The site on this SMI1/KNR4 family protein from Hymenobacter posed a mixed chemical problem. Exposed aliphatic and aromatic side chains, many on loops, lay among acidic and basic ones, so a binder had to cover greasy surface without stranding a charge. The starting design was a 64-residue minibinder with two helices.

Target sequence: MEQLLRLKAIWERRKIRSEWTVSESDILKFETDRNVRFPEDLRSYFTLVNGMDGEVDDGWYEFYSLNKVDDVVTLLGNYGIPRHGESIAIIKNPENCFVLADYSINLIAYVIRLNPIDSERNEVYAICGGVHKVIAESFSDFISLYLNSPDKLMI

Starting binder: GRIFTKQEGEDVVAEHFDEFMEDAAAEYEAQGGDPSKPEFADFVEPAYFIWVQELFDEVAEANA

A model of the two together, with the target as the first chain:
Amino acid sequence: MEQLLRLKAIWERRKIRSEWTVSESDILKFETDRNVRFPEDLRSYFTLVNGMDGEVDDGWYEFYSLNKVDDVVTLLGNYGIPRHGESIAIIKNPENCFVLADYSINLIAYVIRLNPIDSERNEVYAICGGVHKVIAESFSDFISLYLNSPDKLMI
Amino acid sequence: GRIFTKQEGEDVVAEHFDEFMEDAAAEYEAQGGDPSKPEFADFVEPAYFIWVQELFDEVAEANA
């Protein structure tokens, strides 16, 4: 909660905020349609902050609102440059990995693994062409990297 | 600092992309490479990564 309030305050000072409110029913629809369960930290992120509504911050990150989130295969499976499809082909069950953010218009994409039931581990991958790395084990840890150690988001 | 919209960033990249690709192909040929071969992609991707970062920095500086 404190982390999300800090995130929201940072983006609001930069006039970056979502125009729309995400309801619990919006989240339940996403979860039902995709057969996944959001961990509580990710659920709170969408209801309290809900990304950047297409804006980009000074570090060239865009964090997605719920309506832009989709699985990595759908969004990046046929991406031209970088060739993210090479990493996607190696990641297990990539249809369960969802794009939350990107750096510099998909030079690097950040995806979270979601599960059909609530899970304590939701690994976050950074993907750049044929290179990928697990950079965090939860949404909260990923946000901590962004806020405190953004150099660790680069691969 | 200056903030781009995502669309502004996409437009700037698209505006200069053909020139980047031509320059990358010429550089690869100068090294003895053949841009018509699939190995060209392995050369161009690291160059593209750096080029986009530099392009965005230049545009942000110009708009500051």

Every structure and binding outcome here was computed, and no affinity measurement backs any of them. Each step edited the baseline, meaning the best design up to that point.

## Step 1: G1H, E10Y

With G1H and E10Y, the binder was predicted to bind more weakly. Its G1 had only grazed the target's R14 and D58, while E10, in helix 1, had packed against target I105. A tyrosine might have covered that isoleucine, but the variant had no reliable pose to inspect, and the baseline stayed.

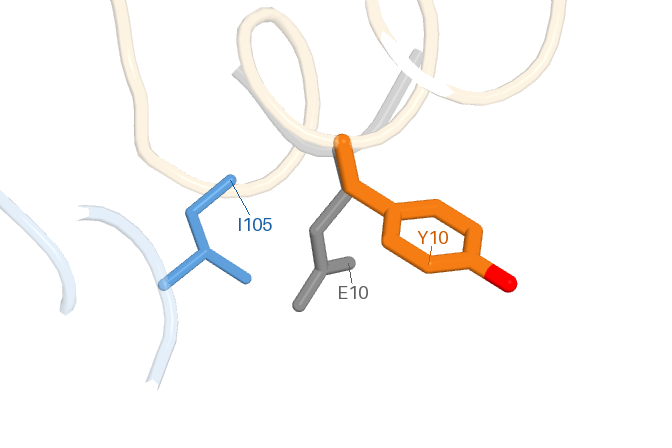
E10Y beside target I105, with the old side chain gray, the new one orange and target residues blue. The close-ups each come from a single predicted structure, whose polar contacts are dashed; some don't hold up in repeat predictions, and the text doesn't count them.

## Step 2: F4Q, K6M, F56V

Predicted binding became far weaker after F4Q, K6M and F56V. The binder's F4 and F56 had both packed on target W60, and K6 had formed salt bridges with target E62 and D102. No dependable pose emerged. Aromatic cover and a complementary charge had gone together, so either loss could have been responsible.

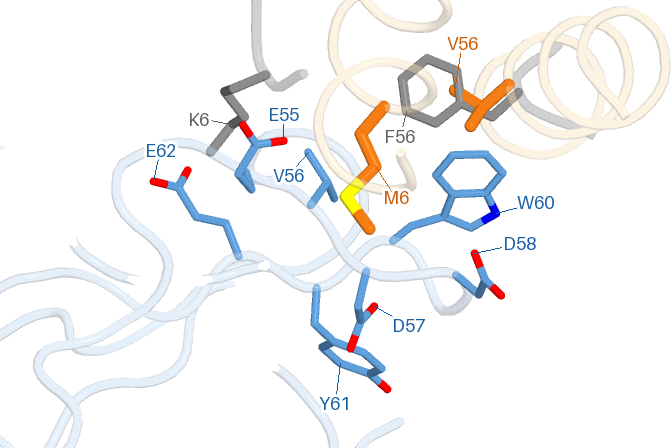
K6M and F56V laid onto the earlier pose, near target V56, W60 and E62.

## Step 3: F4N, V52F

The pair F4N and V52F was predicted to bind much more weakly. Asparagine offered little to replace the ring lying against target W60 from the binder's N-terminal loop. In helix 2, phenylalanine may have been too bulky where valine had met target L107. The placement was too uncertain to tell.

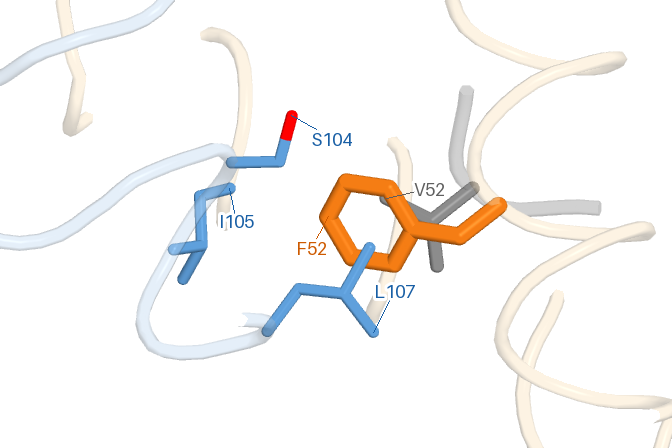
V52F near target S104, I105 and L107.

## Step 4: I3K, E45Q

I3K with E45Q weakened predicted binding sharply. The binder's I3 had been peripheral, but E45, in helix 2, had packed on target P82 and R83, hydrogen-bonded to the R83 backbone and paired with its charge. Glutamine kept the size without the charge, making the salt bridge the likelier loss, although no trustworthy pose confirmed this.

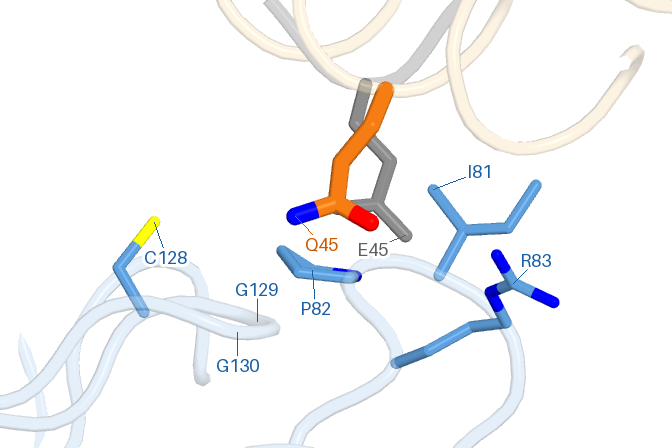
E45Q beside target I81, P82 and R83.

## Step 5: K6R, F56Y, A60G

A variant carrying K6R, F56Y and A60G was predicted to bind more weakly, and its position on the target was unresolved. Arginine preserved the charge facing target E62 and D102 but changed its shape. Tyrosine added a hydroxyl to a ring that had packed on target W60, S104 and I105, and glycine removed a methyl touching W60. Any of these might have cost something.

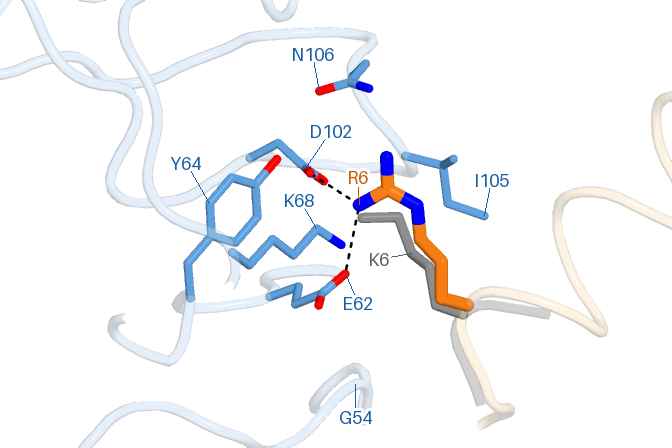
K6R among target E62, K68, D102 and I105.

## Step 6: I3R, Q53E

After I3R and Q53E, the design was predicted to bind more tightly and became the baseline. The binder's loop residue 3 went from skimming target V56 and D58 to skimming W60. In helix 2, E53 kept the glutamine's packing and hydrogen bond with target Y103. A carboxylate can be a stronger acceptor than an amide, but the contacts did not clearly explain the gain.

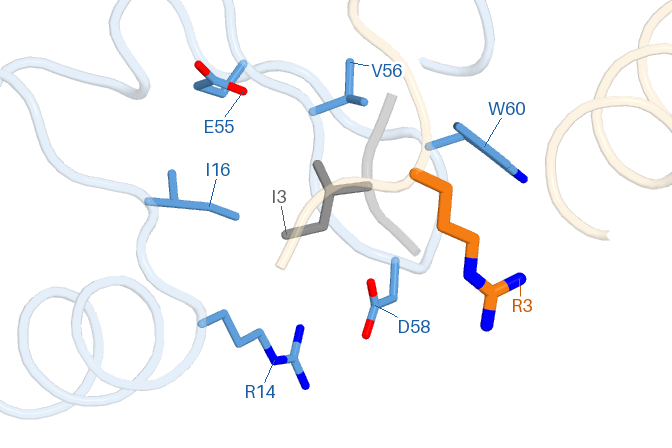
I3R near target E55, V56, D58 and W60.

## Step 7: R3I, E45D, E53Q

R3I, E45D and E53Q together gave weaker predicted binding. The binder's D45 retained the salt bridge and backbone hydrogen bond with target R83 but no longer packed on it, while binder A41 gained a backbone hydrogen bond to R83. I3 had no lasting contact, and Q53 kept only its hydrogen bond to target Y103. Because the previous edits had also been undone, the shorter acid's own cost was unclear.

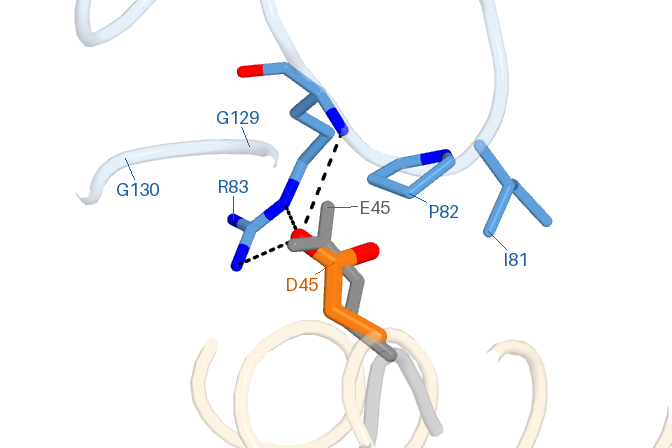
E45D beside target I81, P82 and R83.

## Step 8: E10S, V44W, V52Y

Binding was predicted to be far weaker with E10S, V44W and V52Y. Serine shortened the binder side chain that had reached target I105. Large rings replaced valines in helix 2, one just brushing target I81 and the other resting on L107. Crowding was plausible, but the model settled on no pose.

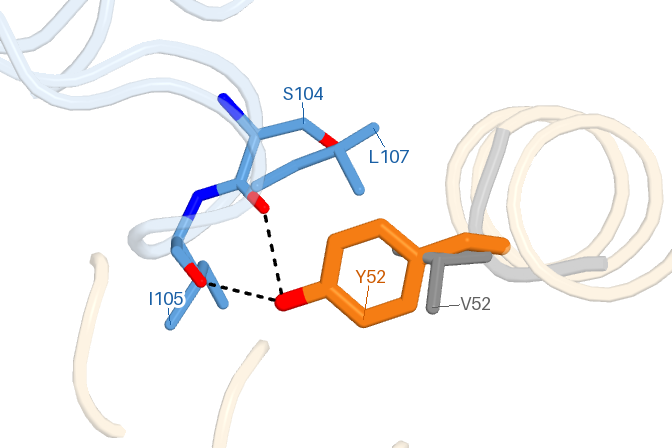
V52Y near target S104, I105 and L107.

## Step 9: R2K, E22R, E53P

R2K, E22R and E53P left predicted binding about the same, and the baseline was kept. The binder's K2 lost the salt bridge R2 had made with target E55, and position 22 stayed off the interface. P53 traded the hydrogen bond to target Y103 for packing on L107. Those polar contacts therefore seemed dispensable, unless the other changes had compensated.

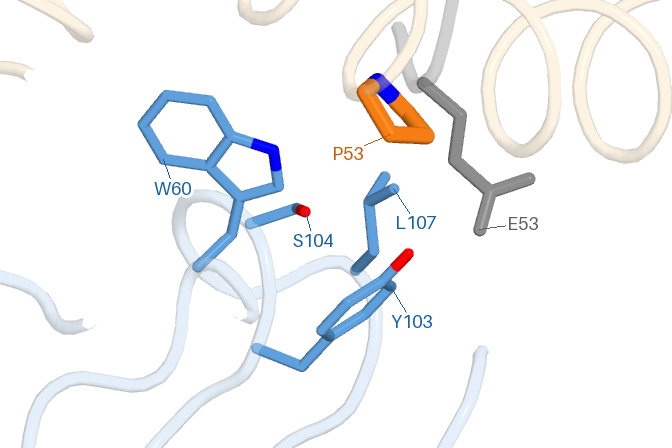
E53P near target Y103, S104 and L107.

## Step 10: G9M, Y48L, F49W

The combination of G9M, Y48L and F49W was predicted to bind much more weakly, with no credible docking. The binder's G9 had scarcely met target I105. In helix 2, Y48 had covered target I81 and L107, and F49 had fitted against Y103, L107, I108 and C128. Shrinking one side chain and enlarging its neighbor may have spoiled the fit despite keeping it hydrophobic.

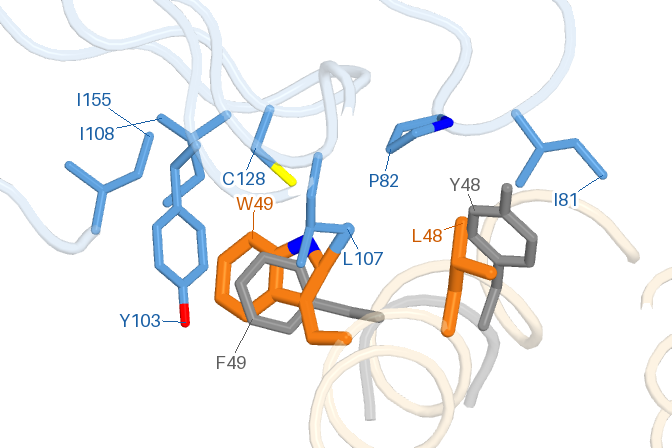
Y48L and F49W near target I81, L107, I108 and C128.

## Step 11: R2H, F4L, E45A

A large drop in predicted binding followed R2H, F4L and E45A. Alanine could not reproduce the binder's polar bonds to target R83, leucine offered target W60 no ring, and histidine was a poorer partner for target E55. The pose was uncertain, but step 9 suggested that position 2 mattered least.

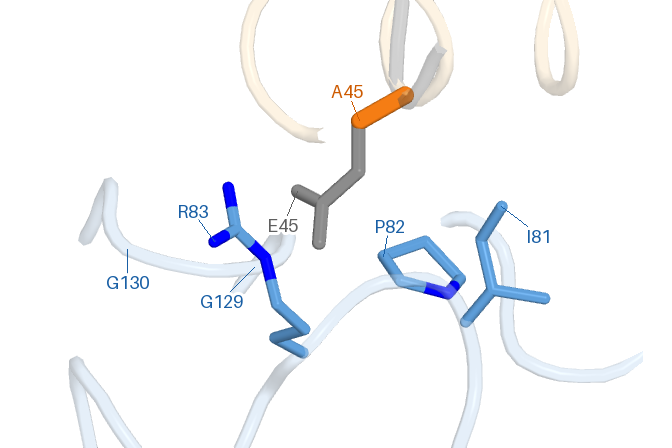
E45A laid onto the earlier pose, beside target P82 and R83.

## Step 12: R2N, E45Q, Y48R

With R2N, E45Q and Y48R, predicted binding was much weaker. The edits neutralized the binder's partners for target E55 and R83, and put a cation where tyrosine had covered target I81 and L107. No firm pose was obtained, but a charge seemed ill suited to that greasy patch.

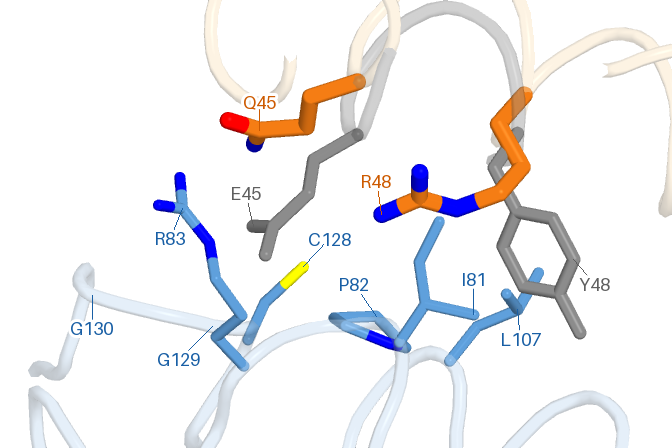
E45Q and Y48R laid onto the earlier pose, near target I81, R83 and L107.

## Step 13: E45Y, V52W, E53M

E45Y, V52W and E53M produced a design predicted to bind far more weakly, without a well-defined complex. Helix 2 lost its acid at position 45, facing target R83, and its hydrogen bond partner for target Y103, while tryptophan replaced the valine against L107. Extra hydrophobic bulk apparently did not make up for the losses.

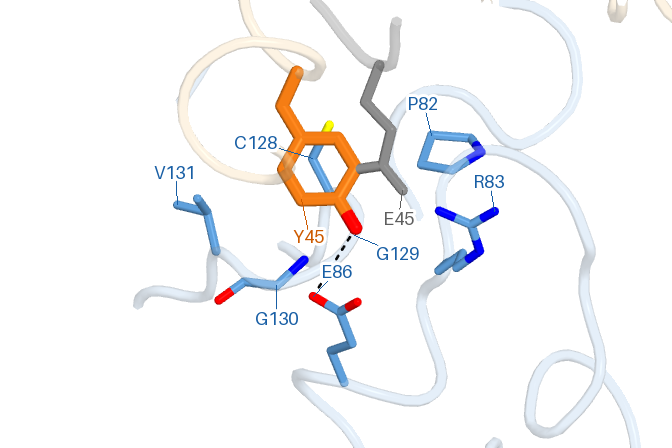
E45Y near target P82, R83 and C128.

## Step 14: G9E, E45W, D57M

The design bearing G9E, E45W and D57M was predicted to bind much more weakly. Its E9 brought a charge near the hydrophobic target I105, and W45 could form no salt bridge with target R83. Binder D57 had made only glancing contact with target W60. Without a reliable structure, the first two edits were merely the likelier causes.

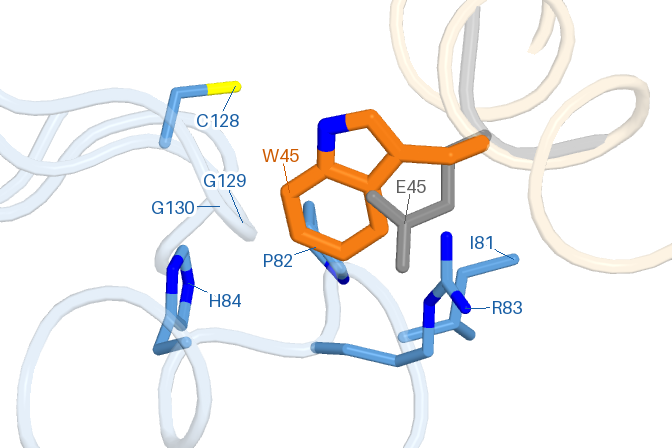
E45W laid onto the earlier pose, near target I81, P82 and R83.

## Step 15: G9L, D18P, E22R

G9L, D18P and E22R were predicted to make the design bind far more tightly, and all were carried into the new baseline. Where glycine in helix 1 had hardly reached target I105, L9 packed on target V56, W60 and I105. The binder's F4 also gained a backbone hydrogen bond with target V56, and K6 now packed on target E62.

Leucine filling a hydrophobic gap was the simplest explanation, since binder positions 18 and 22 made no steady contact before or after. Still, it was never tested alone, and P18 could have altered the shape of helix 1.

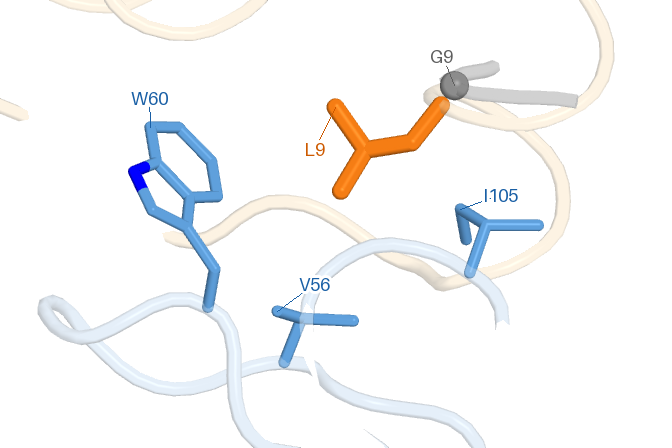
G9L among target V56, W60 and I105.

## Step 16: R3Q, F49Y, D57P

Predicted binding fell steeply with R3Q, F49Y and D57P. In the baseline, the binder's R3 had packed on target I16 and E55, a reach glutamine might have lacked. Tyrosine pushed a hydroxyl toward target L107, I108 and C128, and proline risked kinking helix 2. No convincing pose separated these possibilities.

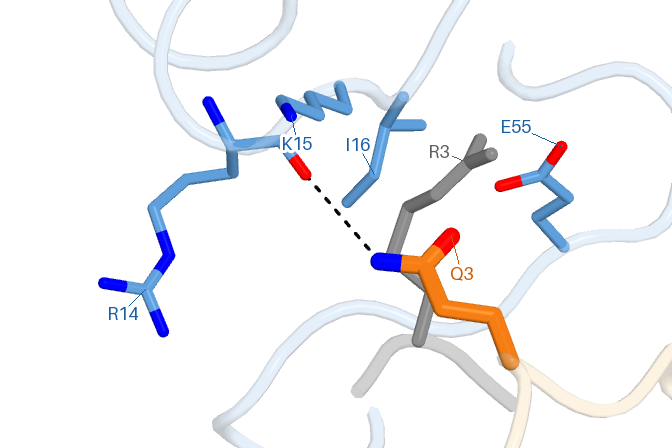
R3Q near target R14, I16 and E55.

## Step 17: K6E, L9I, A41D

The binder was predicted to bind more weakly after K6E, L9I and A41D. Its E6 kept a backbone hydrogen bond to target G54 and paired with target K68, but lost the salt bridges to E62 and D102 and placed a like charge beside E62. I9 touched the same residues as leucine, and D41 still packed on target R83, while binder A60 lost contact with target W60. The charge reversal looked the most probable cause.

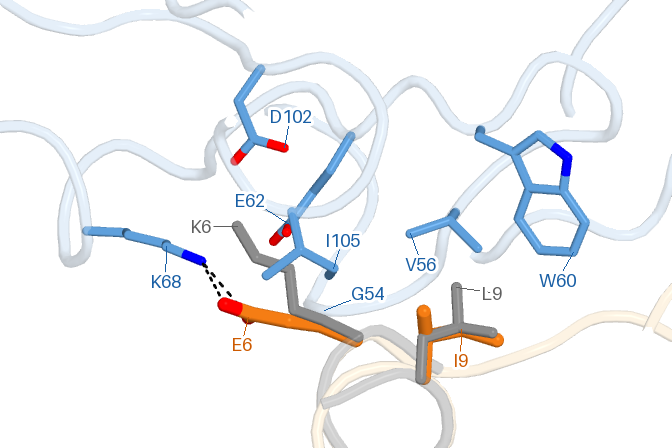
K6E and L9I near target W60, E62, K68, D102 and I105.

## Step 18: L9M, F56Y, A60I

L9M, F56Y and A60I led to much weaker predicted binding, so the baseline stood. All three binder positions had packed on target W60. A flexible methionine, an added hydroxyl and a bulkier isoleucine may have disturbed that shared fit, though the variant could not be placed with confidence.

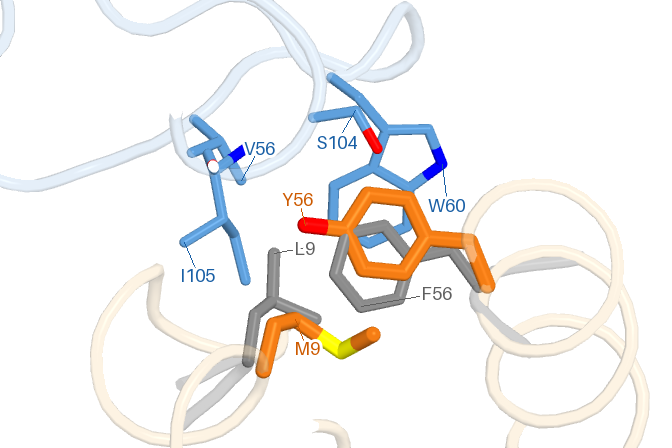
L9M and F56Y near target V56, W60 and I105.

## What the target wants from a binder

The best design came from step 15 and carried I3R, G9L, D18P, E22R and Q53E. It had a confidently modelled interface and was predicted to bind far more tightly than the start.

Final binder: GRRFTKQELEDVVAEHFPEFMRDAAAEYEAQGGDPSKPEFADFVEPAYFIWVEELFDEVAEANA

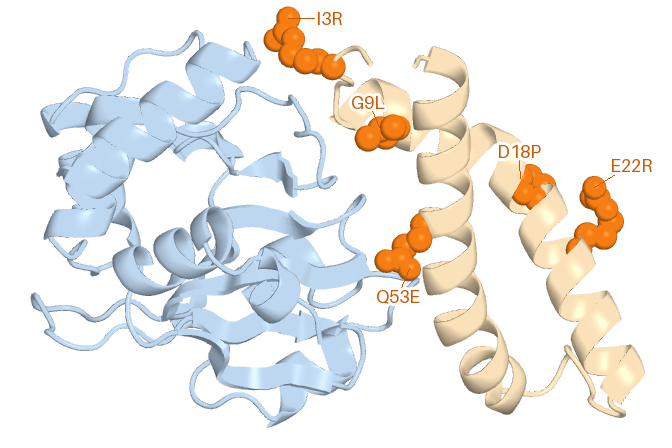
The final complex, with the target pale blue, the binder pale orange and the side chains changed from the start as orange spheres.

The predictions favor close hydrophobic cover of two target patches. Around V56, W60 and I105, the binder supplied phenylalanines at 4 and 56, leucine at 9 and a small alanine at 60. Along I81, L107, I108 and C128, it supplied tyrosine at 48, phenylalanine at 49 and a compact valine at 52.

They also favor matched charges beside those patches: binder K6 facing target E62 and D102, and binder E45, supported by D42, facing target R83. The binder's R3 and E53 arrived together with a predicted gain, though position 53 also tolerated proline.

Changes to avoid, by these predictions, include removing the acid at binder position 45, reversing the charge at 6, placing an aromatic ring at 52 and replacing the interface phenylalanines, even with similar residues. Every step combined edits, so these preferences remain inferences, firmest at 4, 45 and 52, where varied substitutions repeatedly accompanied much weaker predicted binding.